The target is the stage V sporulation protein SpoVS from Bacillota.

Target sequence: MSIQVLKVSGNSNINAVADTINKYVDEYGIVHIDAIGVKATYMTVKALIQAVEYLVSKGYRFNLRPYYVKVNTAGNDIQPISKTAIRWTLIAKGK

Starting minibinder sequence: SFAADMAQYRIYILFAEPLMTLAERLLTPAQKEPAYKLIREFLPLARQYRKAVEDGDRDRQDELKRKMKRVEKKFDRFFGRADKEQKALARAQQ

The predicted pose of the binder on its target:
Amino acid sequence: MSIQVLKVSGNSNINAVADTINKYVDEYGIVHIDAIGVKATYMTVKALIQAVEYLVSKGYRFNLRPYYVKVNTAGNDIQPISKTAIRWTLIAKGK
Amino acid sequence: SFAADMAQYRIYILFAEPLMTLAERLLTPAQKEPAYKLIREFLPLARQYRKAVEDGDRDRQDELKRKMKRVEKKFDRFFGRADKEQKALARAQQ
Repeated sequence: MSIQVLKVSGNSNINAVADTINKYVDEYGIVHIDAIGVKATYMTVKALIQAVEYLVSKGYRFNLRPYYVKVNTAGNDIQPISKTAIRWTLIAKGK
Repeated sequence: SFAADMAQYRIYILFAEPLMTLAERLLTPAQKEPAYKLIREFLPLARQYRKAVEDGDRDRQDELKRKMKRVEKKFDRFFGRADKEQKALARAQQ
């Protein structure tokens, strides 16, 4: 079983993120998307909507669940930084 | 088709629900009410869109899609500003 976690930033390309979401859903039926902060989370929502439009056109059923996770971000060697992200889990089941 | 148009309604609702999560969890108290106002502007349009689909009123469907697109642009601007405000606040607190 492969765990697919996609990290989204405020600088991410919405179309590229949506295409990757769709690829992972087609291959694995599930994808996790992590976003930290307001812009990254908003970009994730927009990418998810674009991906869901594709999935609906292919006849997929889907479930989307947001929840908090702790993630490690860049820090120094002595004090790595742990931040809270919102993880969006999209599960799609085929027709 | 009716089924495709109803799926589009569900997509509009899906757009609004995650934005409530974003507002509740990430926005400052001062930023929350303006965000809620935009969500309250969007949701009635989505509900009217469902009604237009049920009535087979394609002109009304198209009008409502345009109105919802305009609200989406307001969301784009709002969350862009809110993010910048939070980043500026975080820098001032260091």

Every structure and effect described here is a computed prediction, not a measurement.

The first round evaluates Y12F, which is predicted to be inconsequential. Neither tyrosine nor phenylalanine at this position in binder helix 1 keeps a steady contact with the target, so the hydroxyl appears dispensable. The starting design remains the current lead.

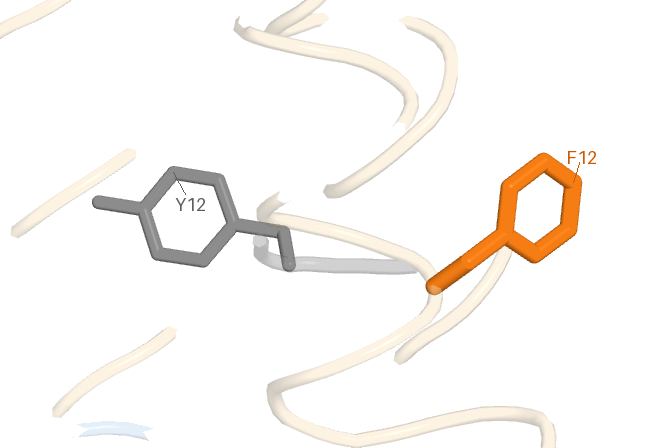
Y12F, with the old binder overlaid on the new pose, the old side chain gray and the new one orange; target residues, blue in close-ups, are too distant to appear. These views use one predicted model apiece and draw its polar contacts as dashes; the text goes by what most predictions agree on, which may be fewer bonds.

Relative to the current lead, F15K makes the modelled interaction neither stronger nor weaker. The helix 1 phenylalanine rests against target V45 and I49, whereas lysine keeps only I49, perhaps through its aliphatic stem. The salt bridge from binder E72 to target K46 also disappears, at no evident cost.

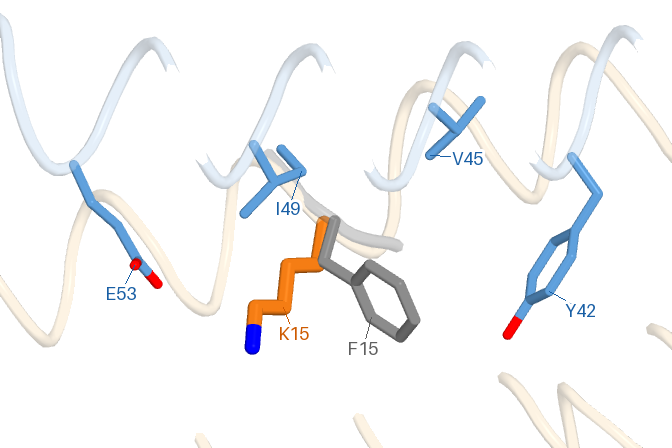
F15K beside target Y42, V45, I49 and E53.

The binder carrying Q93N shows no change in predicted affinity. The position lies near the end of helix 3, and neither amide side chain engages the target consistently.

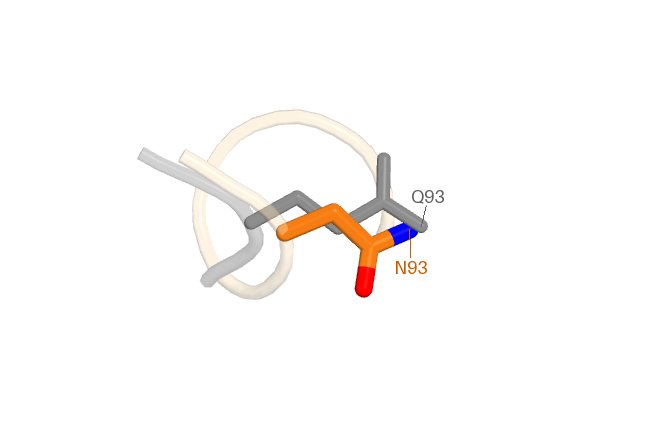
Q93N, with no target residue near enough to draw.

The next round tests L14K, and the computed effect is negligible. Leucine on helix 1 touches a hydrophobic patch of target I49, V52 and F62, of which lysine retains only F62. The contacts do not explain why this loss is tolerated.

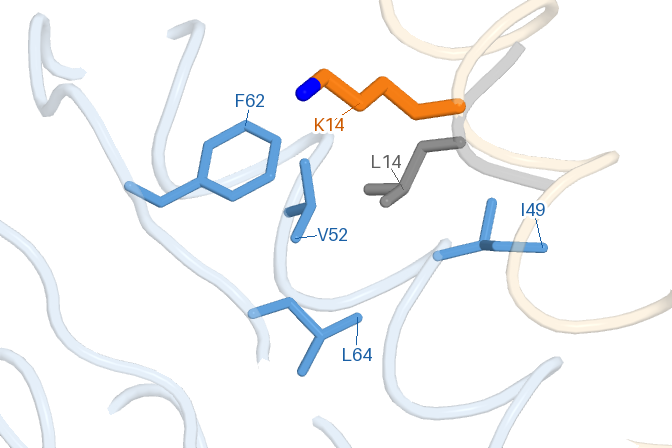
L14K with target I49, V52, F62 and L64.

Against the current lead, D83F makes the predicted interaction much weaker. The helix 3 aspartate lies against target V38 and K39 and hydrogen bonds to the K39 backbone. Phenylalanine still touches K39 but cannot form that bond, and binder L14 loses target V52 and F62. A small polar group probably secures this end of the interface better than a bulky ring.

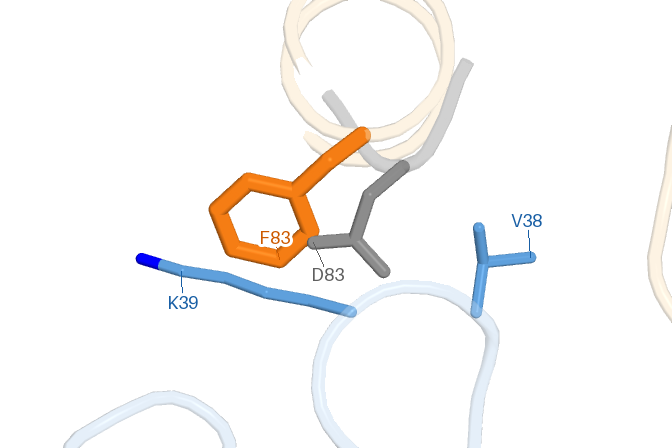
D83F next to target V38 and K39.

With I11R, the binder's expected affinity matches that of the current lead. Isoleucine on helix 1 contacts target E53 and V56, while arginine contacts I49 and E53. The binder's neighbouring R10 takes over V56, which may offset the change.

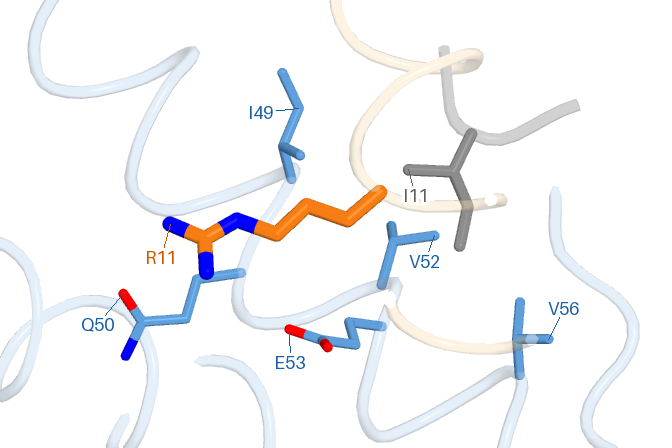
I11R among target I49, Q50, V52, E53 and V56.

The E72R variant is predicted to be neutral. Reversing this helix 3 charge removes the salt bridge to target K46, and the arginine only grazes target Y42 and I49. As with F15K, the bridge seems expendable. No substitution so far is carried forward.

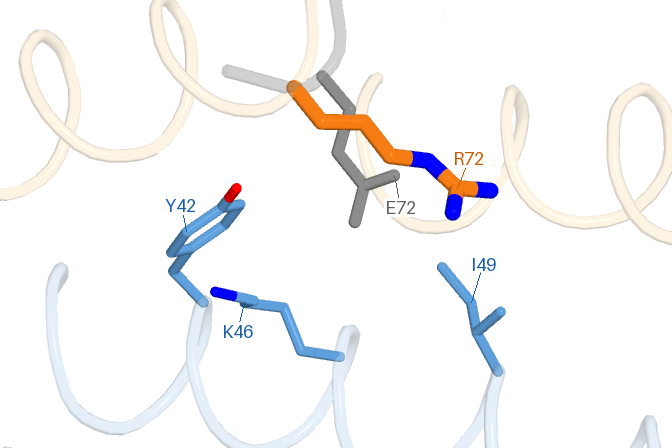
E72R near target Y42, K46 and I49.

Relative to the current lead, P18D strengthens the modelled interaction, and this variant becomes the new lead. Both residues sit against target V45 and W88, so the local contacts do not explain the gain. Further along helix 1, binder Q8 gains a hydrogen bond to target E53, and binder I11 reaches target I49. Proline interrupts helical hydrogen bonding, and its removal may let the helix settle more favorably.

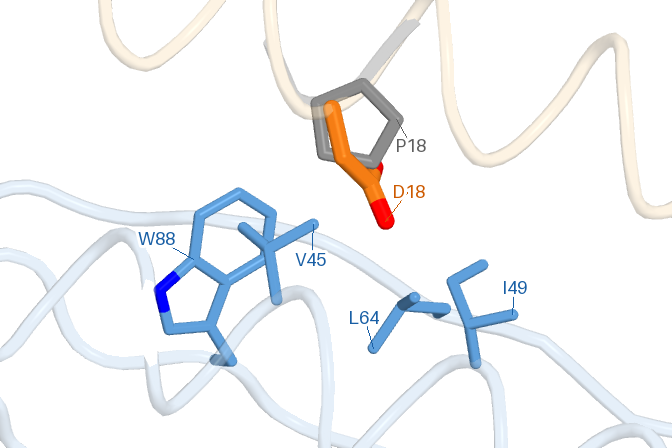
P18D with target V45, I49, L64 and W88.

Compared with the current lead, the binder carrying Q8R shows a large loss of predicted affinity. On helix 1, glutamine's hydrogen bond to target E53 gives way to a salt bridge with E53 and a contact with target I49, while binder I11 loses target V56. Although the charges are complementary, the longer side chain may disturb how the helix lies. Glutamine is retained.

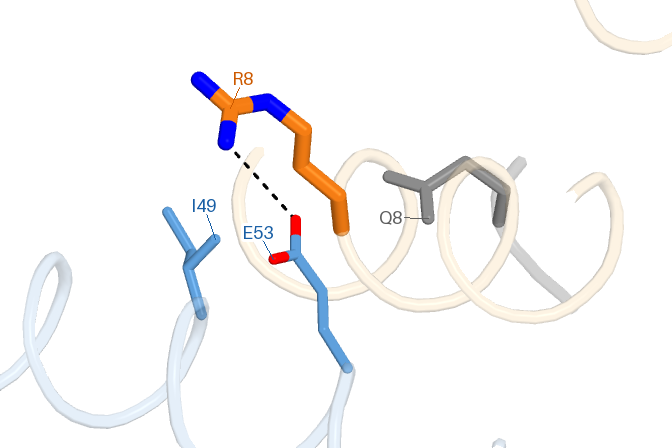
Q8R with target I49 and E53, the old binder overlaid on the new pose.

The following round examines L27F, which is computed to be strongly detrimental. Either residue touches target V38 from the loop after helix 1, but with phenylalanine the binder shifts. Binder Q8 loses its bond to target E53, and binder I11 leaves target E53 and V56. The ring probably does not fit the original arrangement, and new contacts from binder A7 and Y12 fail to compensate.

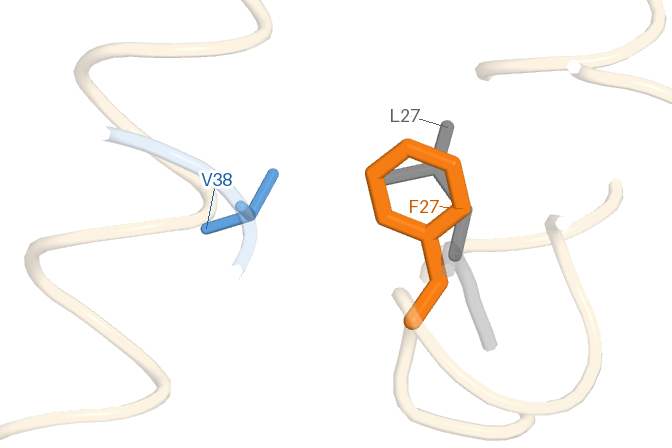
L27F beside target V38.

L26A leaves the predicted interaction about as strong as in the current lead. Leucine at the end of helix 1 meets target V38, T41 and I86, whereas alanine merely brushes V38. That packing apparently contributes little, though the substitution is not adopted.

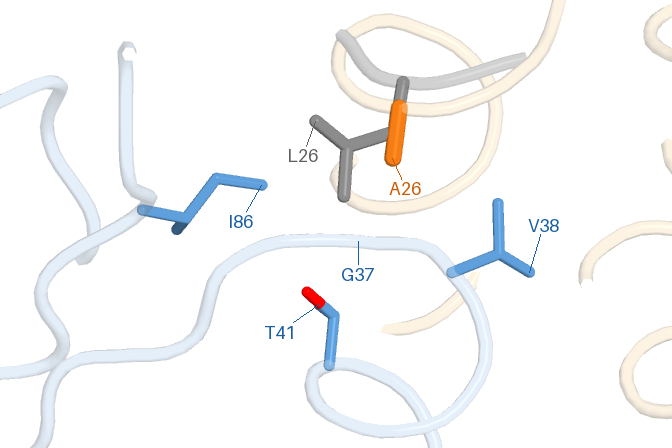
L26A with target G37, V38, T41 and I86.

The binder carrying R25M shows a gain in predicted affinity, and the substitution joins P18D in the current lead. Arginine on helix 1 lies against Y68 and I86 of the target's strands. Methionine keeps both, adds target Y67 and makes a backbone hydrogen bond to Y68. Such a bond appears without benefit in earlier rounds, so the likelier cause is the fit of a flexible, uncharged side chain to this aromatic surface.

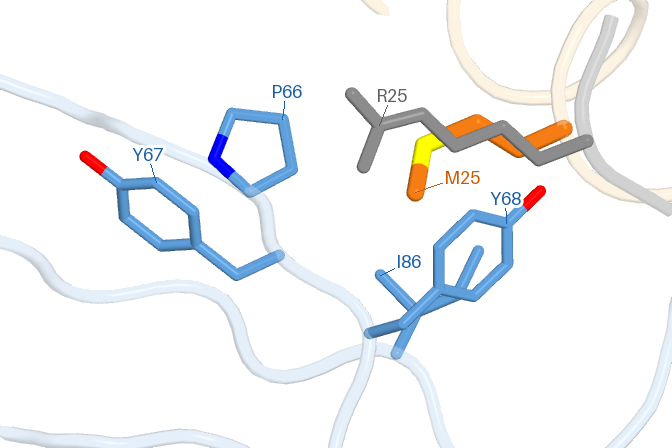
R25M against target P66, Y67, Y68 and I86.

For L22W, the computed verdict is a severe setback. Leucine on helix 1 nestles against target T41 and Y42. Tryptophan keeps T41 and trades Y42 for target P66, Y68, I86 and W88, but the binder moves, pulling its L14 off target I49 and V52 and its I11 off target E53. The indole seems to find room at the expense of the rest of the helix, and leucine stays.

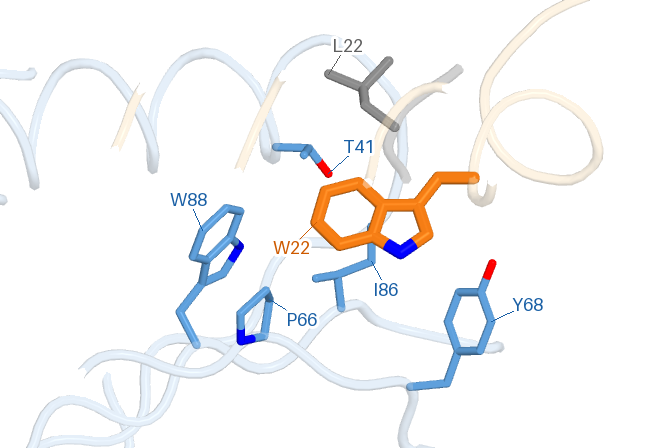
L22W with target T41, P66, Y68, I86 and W88, the old binder overlaid on the new pose.

Relative to the current lead, F79V neither strengthens nor weakens modelled binding. Valine on helix 3 preserves phenylalanine's contacts with target V38 and Y42 and adds K39. Some hydrogen bonds lapse elsewhere, including that from binder Q8 to target E53, yet a smaller hydrophobic residue appears sufficient.

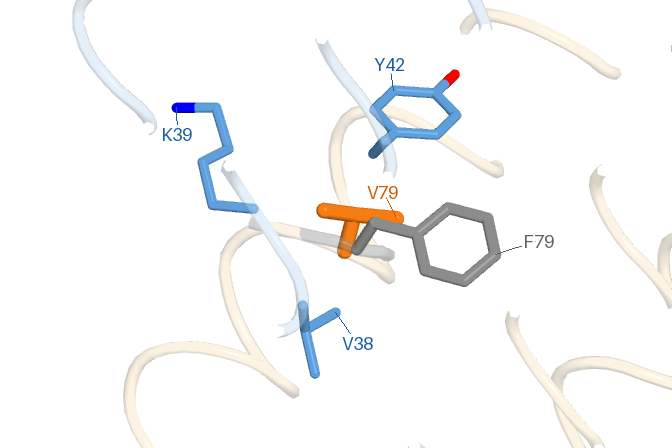
F79V near target V38, K39 and Y42.

With E72D, the binder shows no change in expected affinity. The shorter acid on helix 3 keeps the salt bridge to target K46 but no longer packs against it, a contact that binder F15 picks up. Together with E72R, this suggests a permissive position.

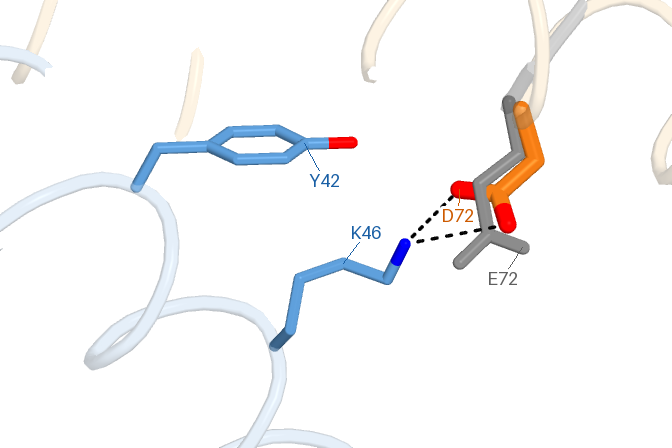
E72D beside target Y42 and K46.

Evaluated again, now in the current lead, Y12F is predicted to be inconsequential. As before, neither ring forms a lasting contact with the target, and tyrosine is kept.

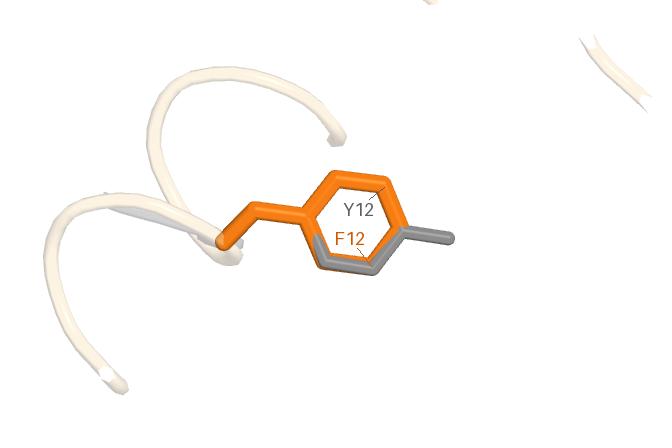
Y12F, with no target residue within drawing range.

The best design overall is P18D+R25M, which is predicted to bind far better than the starting minibinder.

Final sequence: SFAADMAQYRIYILFAEDLMTLAEMLLTPAQKEPAYKLIREFLPLARQYRKAVEDGDRDRQDELKRKMKRVEKKFDRFFGRADKEQKALARAQQ

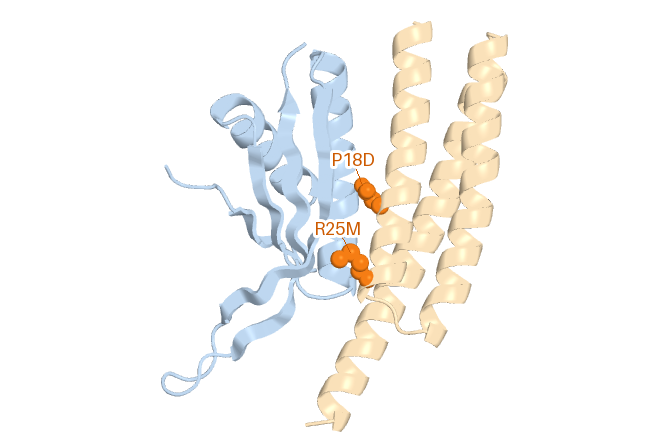
The final complex, with the target pale blue, the binder pale orange and the side chains of P18D+R25M as orange spheres.

The predictions favor a binder that lays helix 1 along the target's largely hydrophobic surface. Binder I11, L14 and F15 cover the region around target I49, although each individually tolerates the long basic residue tried there. Binder L19 and L22 meet target Y42. The gains come from aspartate in place of proline at binder position 18 and from methionine at 25, facing target Y67, Y68 and I86. On helix 3, binder F75, D76 and F79 gather around target Y42, with valine also acceptable at 79, while the small, polar D83 bonds to the target backbone at V38 and K39. Binder positions 19, 75 and 76 are untested, and 12, 26, 72 and 93 accept the changes tried.

The predictions disfavor added bulk in place of binder Q8, L22, L27 and D83, whether arginine at the first or an aromatic ring at the others. Each of these substitutions comes with lost contacts elsewhere on helix 1, which suggests that keeping the whole helix seated matters more than winning a local salt bridge or extra packing.